The target is a DUF5655 domain-containing protein from unclassified Deltaproteobacteria, and the sequence used here may be a single domain of it. The site lies on its β-strands and a neighbouring helix, where aromatic and aliphatic side chains sit among charged ones.

Target sequence: MAKAQLIYYFKDYLNDEHYVLEQKIYKVEDLDKFPDGIKYSLILFDRKSKNKVLMDNHHPKSHHVHVGDKEFEYHFTNEPKLMQDFKKFVYQYMGVKL

Starting design, an 84-residue minibinder: QRRRRSMFDRFVRAFRDYADEQRDFGPPSPETARRFLYLLYALFSGDRREIRDLLRRIANDDDDDVRRLARELLRILDADDDDQ

Predicted structure:
């Protein structure tokens, strides 16, 4: 409980539940595993095609983005930029404007 | 206004979802509440006046936890304006 605080949470079903959107951002105290003091998971999932954009920083991989079958390192700066970048990836790779 | 109504609906949904999940973590610290406020700016326009107006409307919500959080964010916003 004292180890994490919720910075942001949102879940929605878009386009008649065609897409599942879930966004979670936590402040975390374990700086050895999470040097930026933040843990997050942001996903837009297409239930028909099974395609997705996922951004997370789980230990030990650290910050990365998944687009379909591919995975790329992500340069994290702060949570507002993270959310803007997620919107860009979602638009670029799935054509959905958040 | 179609844009204003859509933004309001999305803002209220995000605010309520956060308030619901936050119950499992206890009240947010002032630092955490400030970070949530700045995310709302990034997500919903970057316009301080517009966010302030939305928070004022939510500060009249029927849900006590939602009202308290909205009033806390307004206090942070007021303190920031005074310091700037």
């Amino acid at each position: 409980m004292a180890k994490a605080q919720l910075i942001y949470y949102f879940k929605d079903y878009l386009n008649d539940e065609h897409y599942v959107l879930e966004q979670k951002i936590y402040k975390v105290e374990d700086l050895d595993k999470f040097p930026d003091g933040i843990k997050y998971s942001l996903i837009l999932f297409d239930r028909k095609s099974k395609n997705k954009v996922l951004m997370d920083n789980h230990h030990p991989k650290s910050h990365h983005v998944h687009v379909g079958d591919k995975e790329f390192e992500y340069h994290f700066t702060n949570e507002p930029k993270l959310m803007q970048d997620f919107k860009k990836f979602v638009y670029q790779y799935m054509g959905v404007k958040l | 206004q179609r844009r204003r109504r859509s933004m309001f609906d999305r803002f209220v949904r995000a605010f309520r979802d956060y308030a619901d999940e936050q119950r499992d973590f206890g009240p947010p610290s002032p630092e955490t509440a400030r970070r949530f406020l700045y995310l709302l700016y990034a997500l919903f326009s970057g316009d301080r006046r517009e966010i302030r107006d939305l928070l004022r409307r939510i500060a009249n919500d029927d849900d006590d936890d939602v009202r308290r959080l909205a009033r806390e964010l307004l206090r942070i916003l007021d303190a920031d304006d005074d310091d700037q």

Every structure and outcome described here is a prediction, with no measured affinity behind it. In the starting model, the binder's first helix lies along target residues Leu6 to Asp12, while its second runs from target Gln5 and Lys27 across Ile7 and Tyr8 to Glu79, Pro80 and Met83. All mutations are in the binder, and each trial is made from, and compared with, the best design so far.

The first trial, p.Thr32Asp, alters a second-helix threonine that hydrogen-bonds to target Gln5 and rests against both that residue and Ile7. The variant ranks far lower, and the model cannot place it on the target with confidence. Aspartate probably suits the spot poorly because it puts a charge beside a hydrophobic side chain.

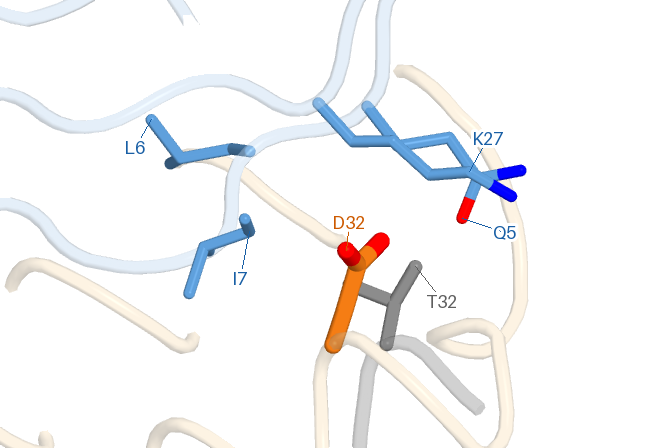
p.Thr32Asp laid onto the earlier design's pose near target Gln5, Leu6, Ile7 and Lys27, with the old side chain gray, the new one orange and target residues blue. Throughout, dashed lines are the polar contacts of just the one model drawn; the text counts only contacts that most of the models share.

In p.Asp17Ser, the residue replaced is a first-helix aspartate lying against target Phe10. The design is predicted to bind much more tightly, and the mutation is carried forward. Ser17 keeps the Phe10 contact, reaches target Tyr9 and hydrogen-bonds to the backbone of target Lys11. A small, neutral hydroxyl can plausibly approach the strand without the cost of stripping water from a carboxylate.

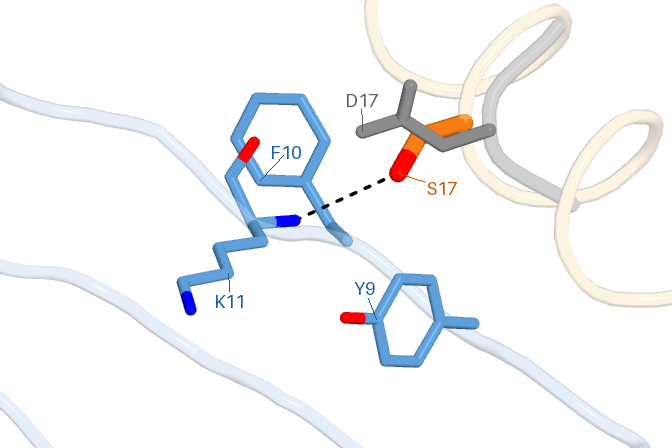
p.Asp17Ser with target Tyr9, Phe10 and Lys11.

Next, p.Arg35Leu replaces a second-helix arginine that leans on target Ile7 and forms a salt bridge with target Glu79. This is computed to be strongly unfavorable, and no reliable binding arrangement emerges. Leucine offers hydrophobic surface but cannot pair with the glutamate, which may be the decisive loss.

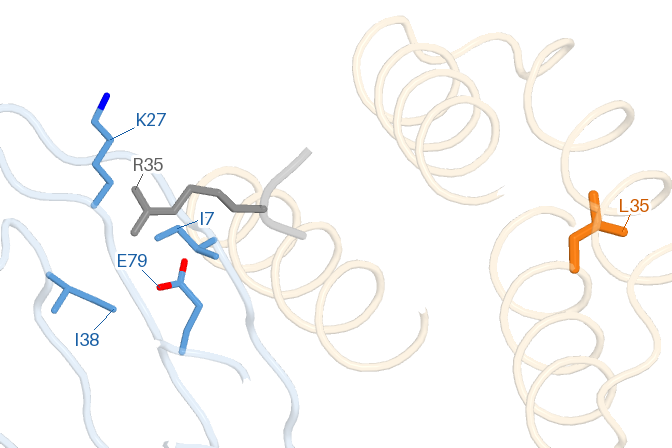
p.Arg35Leu superimposed on the earlier design's pose, with target Ile7, Lys27, Ile38 and Glu79.

The fourth trial combines p.Ala14Ser, p.Tyr18Phe and p.Glu21Arg in the first helix. Ala14 touches target Phe10, Tyr18 covers target Leu6, Ile7 and Tyr8 while hydrogen-bonding to the Leu6 backbone, and Glu21 lies against target Leu6 and Tyr9. Together the mutations rank far worse. All three positions keep their packing, and Ser14 adds a hydrogen bond to target Tyr8, but Phe18 lacks the hydroxyl for the backbone bond, and binder Ser29 loses its bond to target Gln5. Those losses or the charge reversal at position 21 could be responsible.

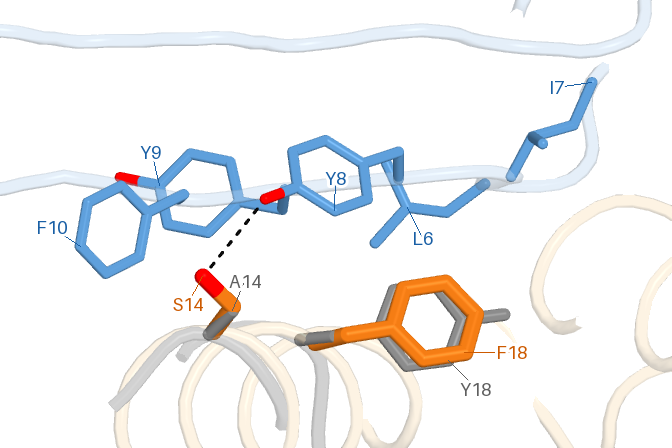
p.Tyr18Phe and p.Ala14Ser beside target Leu6 to Phe10.

Another set joins p.Ser17Arg, p.Leu39Ala and p.Ile76Glu. Ser17 contacts target Tyr9, Phe10 and the Lys11 backbone, Leu39 sits against target Tyr8, Glu79 and Pro80, and Ile76, in the fourth helix, has no consistent contact with the target. By the model, this variant is far less likely to bind, and its position on the target is uncertain. Crowding by arginine, a gap left by alanine and a fold disturbed by glutamate are all possible, and the trial cannot separate them.

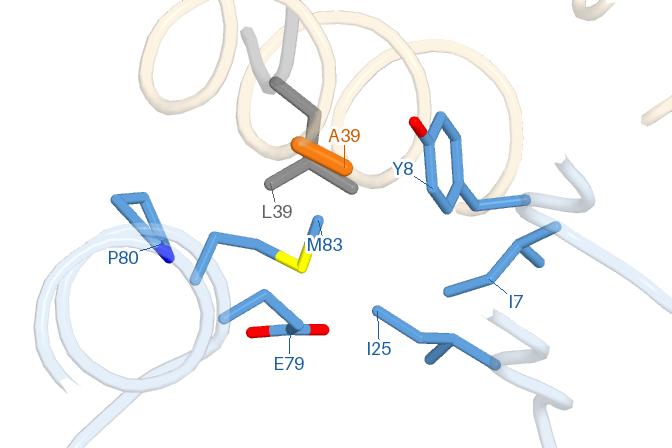
p.Leu39Ala with target Ile7, Tyr8, Ile25, Glu79, Pro80 and Met83.

The mutation p.Leu43Thr shortens a second-helix leucine that nestles against target Tyr8 and Met83. The design ranks lower. Thr43 hydrogen-bonds to Tyr8, and its backbone bonds to target Lys87, but the Met83 contact disappears, as does the packing of binder Thr32 against target Gln5. The new polar bonds apparently do not repay the lost hydrophobic contact.

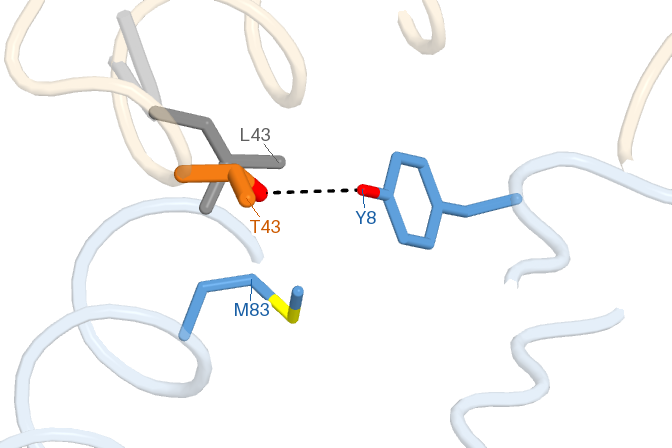
p.Leu43Thr with target Tyr8 and Met83.

The seventh trial brings together p.Ser17Asn, p.Glu21Tyr and p.Arg35His. It replaces the serine bonded to the target's Lys11 backbone, the glutamate against target Leu6 and Tyr9, and the arginine that meets target Ile7 and Glu79. Binding is predicted to be much weaker, with no trustworthy model of the complex. Histidine is short and mostly uncharged, so a lost salt bridge is a plausible cause, although the two larger first-helix residues may also contribute.

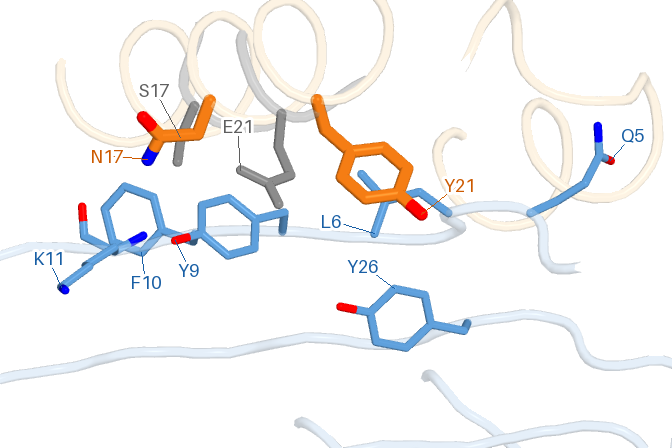
p.Glu21Tyr and p.Ser17Asn laid onto the earlier design's pose, with target Gln5, Leu6, Tyr9, Phe10, Lys11 and Tyr26.

With p.Phe25Val, the change falls on a ring at the end of the first helix that contacts target Leu6 and Tyr26. The result ranks worse. Val25 makes no lasting contact with the target, although binder Gln22 now settles against Leu6. Valine seems too short to span this hydrophobic patch.

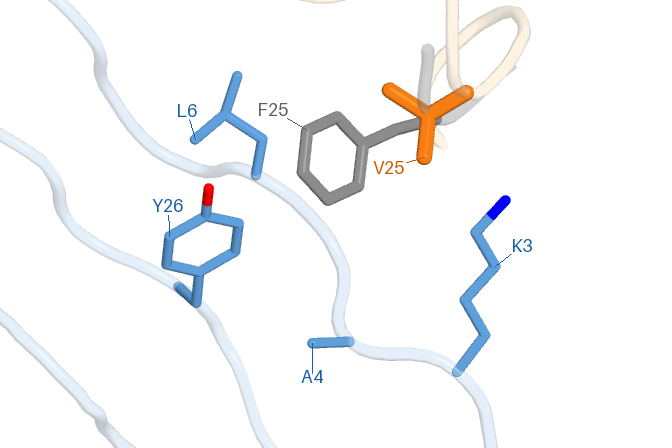
p.Phe25Val with target Lys3, Ala4, Leu6 and Tyr26.

The mutation p.Ala14Tyr puts an aromatic ring in place of the methyl group touching target Phe10. The ranking is essentially unchanged, and alanine stays. Tyr14 contacts Phe10 and gains no other partner, suggesting that there is room here but little reward for bulk alone.

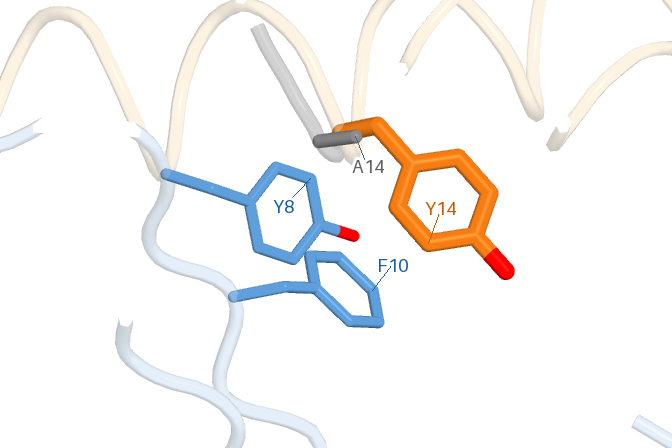
p.Ala14Tyr with target Tyr8 and Phe10.

At the same alanine beside target Phe10, p.Ala14Asn introduces an amide. This variant ranks higher and becomes the best design so far. Asn14 lies against both Phe10 and target Tyr8 and hydrogen-bonds to the latter, while binder Thr32 loses its packing against target Gln5. The gain probably comes from a side chain that both fits against Tyr8 and bonds to it. Serine also made that bond, but without the packing and alongside other mutations.

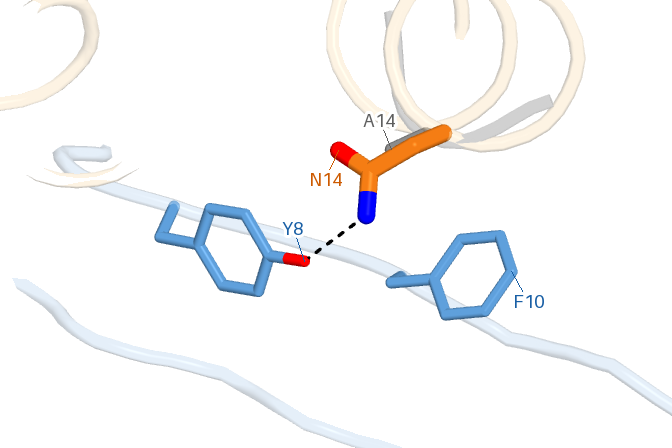
p.Ala14Asn with target Tyr8 and Phe10.

In p.Tyr38Ala, a second-helix tyrosine with no persistent target contact is trimmed. Predicted binding stays about level, and the mutation is not kept. Ala38 only grazes target Pro80. Elsewhere, the backbone of binder Ser29 gains a hydrogen bond to target Gln5, and binder Gln22 loses one it had been making to the target's Leu6 backbone. The ring appears to add little.

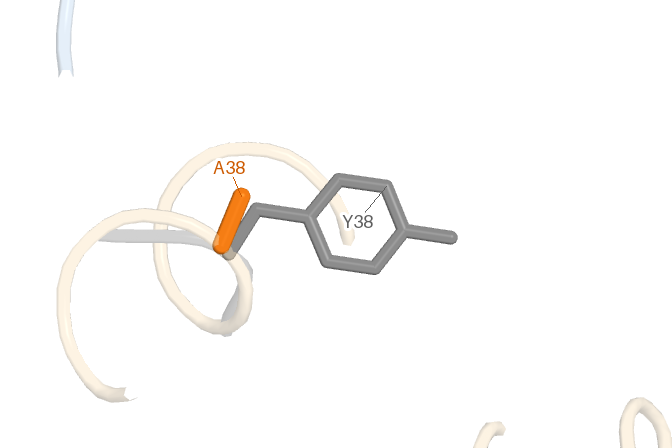
p.Tyr38Ala, with no target residue close enough to be drawn.

The twelfth trial combines p.Arg13Asn, p.Asn14Thr and p.Ser17Glu along the first helix. Arg13 forms a salt bridge with target Asp12, Asn14 bonds to target Tyr8 and touches it and Phe10, and Ser17 meets Phe10 and bonds to the target's Lys11 backbone. The combination is computed to be highly unfavorable. Asn13 merely brushes Phe10, Thr14 stays against Tyr8 and Phe10, and Glu17 retains only Phe10. The salt bridge and both hydrogen bonds are gone, as is the bond from binder Gln22 to the Leu6 backbone. This suggests that packing alone is not enough here, though no single mutation can be blamed.

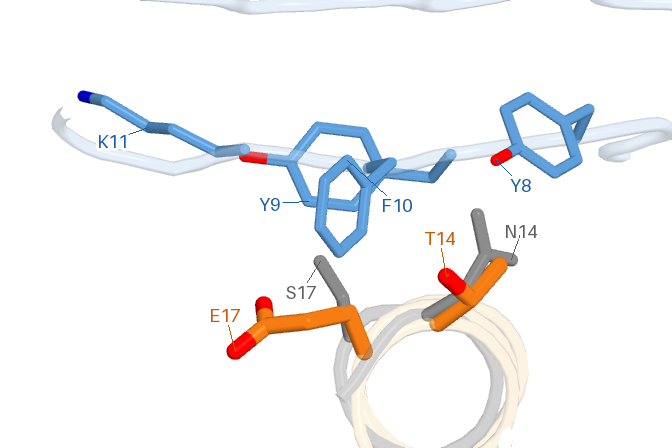
p.Asn14Thr and p.Ser17Glu with target Tyr8, Tyr9, Phe10 and Lys11.

The mutation p.Glu21Gln removes the charge from the side chain lying against target Leu6 and Tyr9. It ranks about the same, so glutamate remains. Gln21 keeps Tyr9 but not Leu6, and binder Gln22 again loses its backbone bond. The negative charge therefore seems dispensable when length and polarity are preserved.

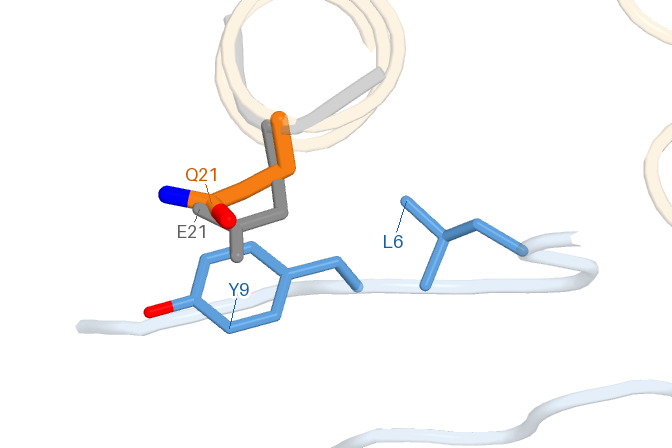
p.Glu21Gln with target Leu6 and Tyr9.

Earlier in the first helix, p.Phe8Leu replaces a binder residue that does not regularly meet the target. The prediction hardly moves, and phenylalanine is retained. The leucine also stays clear of the interface, as might be expected of a conservative exchange away from the site.

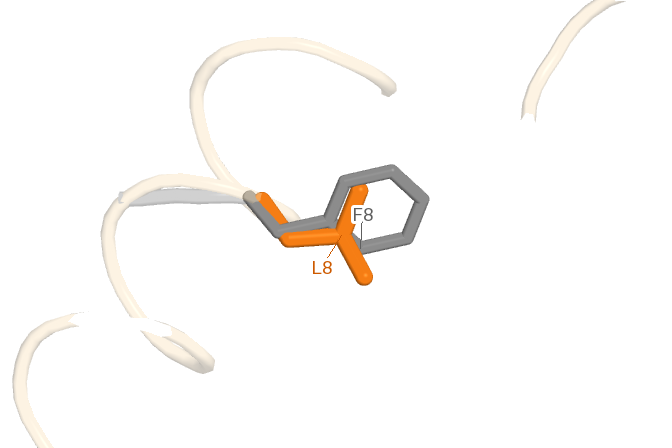
p.Phe8Leu, with no target residue near enough to appear.

The fifteenth trial changes the second helix with p.Phe36Asn, p.Leu39Val and p.Leu40Gln. Phe36 rests on target Tyr8, Leu39 touches target Tyr8, Glu79 and Pro80, and Leu40 has no stable partner on the target. The variant is predicted to bind more tightly, and all three mutations are carried forward. Asn36 hydrogen-bonds to the backbone of target Ile7, Val39 keeps Tyr8 and Glu79 but leaves Pro80, and Gln40 lightly touches Tyr8. Binder Phe25 also gains contact with target Gln5, while Gln22 loses its backbone bond. An amide pairing with exposed strand backbone is an attractive explanation, but the credit belongs to the set.

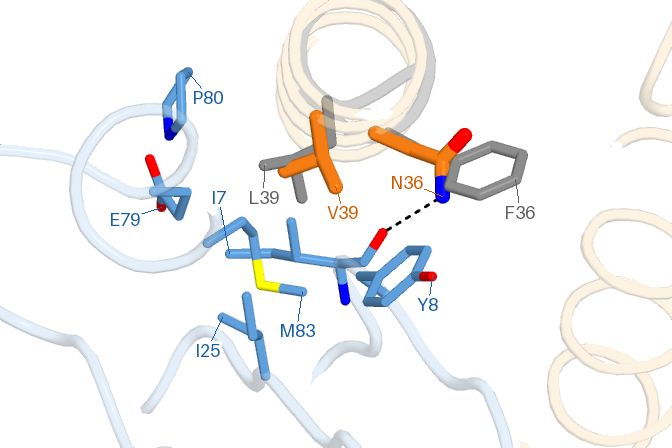
p.Leu39Val and p.Phe36Asn with target Ile7, Tyr8, Ile25, Glu79, Pro80 and Met83.

On this new background, p.Tyr38Ala is tried again, with the tyrosine now just skimming target Pro80. The ranking shows no real change, and tyrosine stays. Alanine makes a similarly faint contact, the backbone of binder Ser29 gains a bond to target Gln5, and binder Phe25 loses contact with that glutamine. Position 38 seems peripheral in both backgrounds.

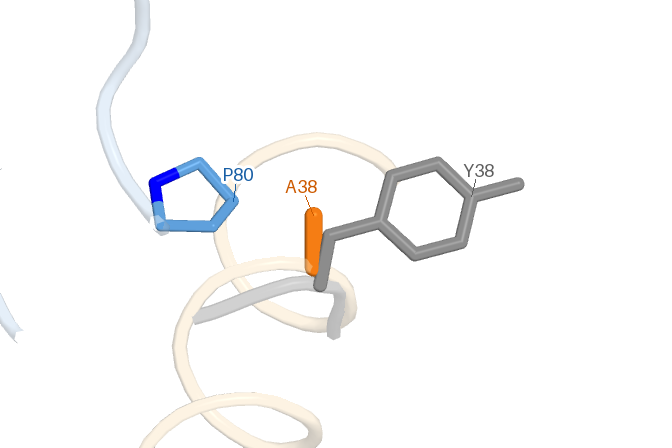
p.Tyr38Ala with target Pro80.

In p.Glu21Ile, a branched hydrophobic residue replaces the glutamate against target Leu6 and Tyr9. The design ranks far lower. Ile21 touches the same residues, and the only loss, binder Phe25 against target Gln5, also occurred harmlessly in the preceding trial, so the contacts do not explain the drop. Since glutamine was tolerated, the position may prefer a flexible side chain with a polar tip.

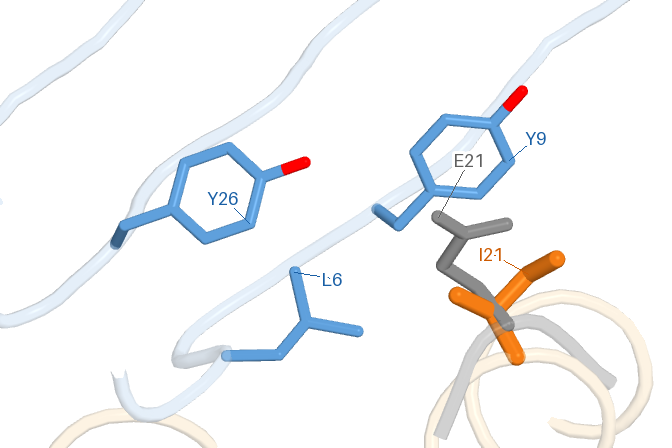
p.Glu21Ile with target Leu6, Tyr9 and Tyr26.

A further combination is p.Gln22Leu, p.Thr32Asn and p.Tyr38Ala. Gln22 touches target Leu6, Thr32 lies against target Gln5, Ile7 and Lys27, and Tyr38 skims target Pro80. The variant is about as likely to bind, by the model, and is not adopted. Leu22 and Ala38 keep their predecessors' contacts, while Asn32 bonds to Gln5 and stays against Ile7. Binder Val39 gains target Met83, but binder Ser29 loses its bond to Gln5 and Glu31 its packing against Lys27. That asparagine is tolerated, at least in this company, supports the idea that aspartate's charge was the problem at position 32.

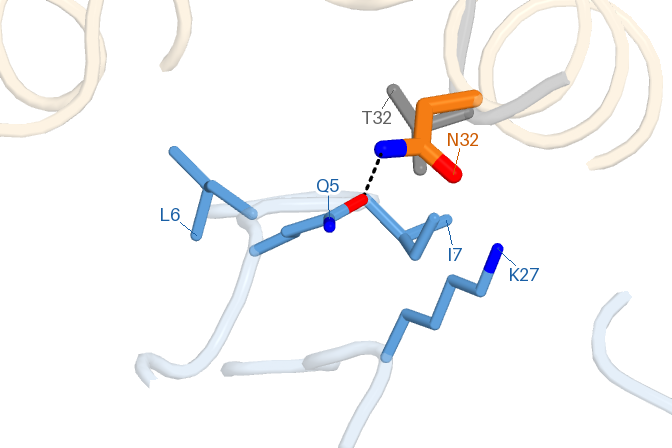
p.Thr32Asn with target Gln5, Leu6, Ile7 and Lys27.

The mutation p.Arg35Tyr returns to the arginine that contacts target Ile7 and pairs with Glu79. It is predicted to bind far more weakly. Tyr35 keeps Ile7, but the salt bridge is lost, along with the contacts of binder Val39 with Glu79 and Phe25 with target Gln5. Taken with the leucine and histidine variants, this points to a need for a long, positively charged side chain.

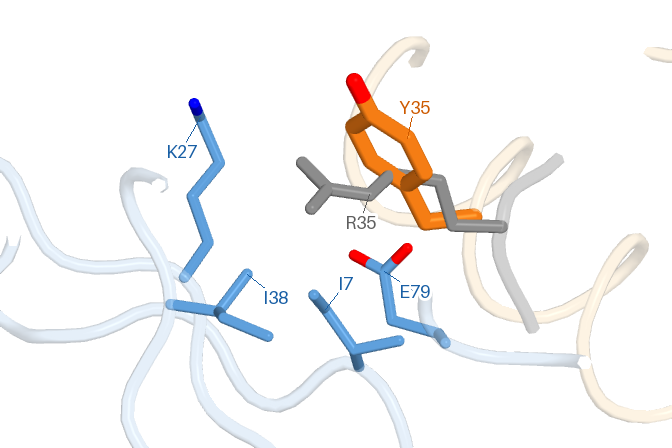
p.Arg35Tyr with target Ile7, Lys27, Ile38 and Glu79.

The best design overall is that of the fifteenth trial, carrying p.Ala14Asn, p.Asp17Ser, p.Phe36Asn, p.Leu39Val and p.Leu40Gln. It ranks far higher than the starting design, and its interface is modelled with confidence.

Final sequence: QRRRRSMFDRFVRNFRSYADEQRDFGPPSPETARRNLYVQYALFSGDRREIRDLLRRIANDDDDDVRRLARELLRILDADDDDQ

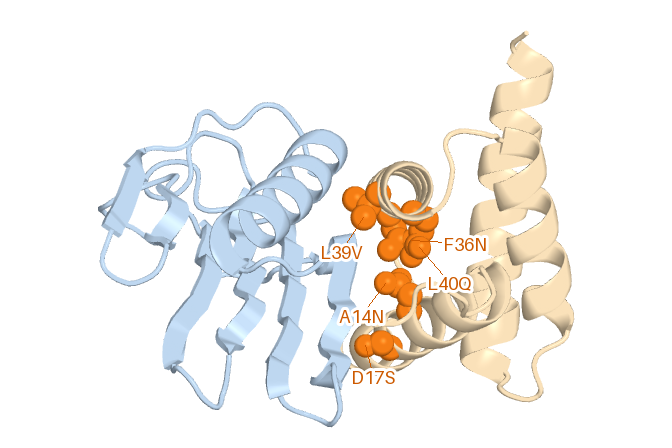
The whole final complex, with the target pale blue, the binder pale orange and side chains that differ from the start shown as orange spheres.

For this target, the predictions favor a binder that lines the strand with compact, neutral hydrogen-bonding residues. The clearest cases are serine at binder position 17, bonded to the target's Lys11 backbone, and asparagine at 14, bonded to target Tyr8. Asparagine at 36, bonded to the target's Ile7 backbone, fits the pattern but was tested only together with Val39 and Gln40. The predictions also favor arginine at 35 opposite target Glu79, and sizeable hydrophobic residues at 25, against target Leu6 and Tyr26, and at 43, against target Tyr8 and Met83. Binder Tyr18 against target Leu6 and the salt bridges from binder Arg13 and Glu31 to target Asp12 and Lys27 persist, though none was tested alone.

Position 21 does best with glutamate or glutamine and position 32 with a small, neutral polar residue, while the substitutions tried at binder positions 8 and 38 make little difference. The predictions count against aspartate at 17 or 32, isoleucine at 21, shorter side chains at 25 or 43, and giving up the positive charge at 35.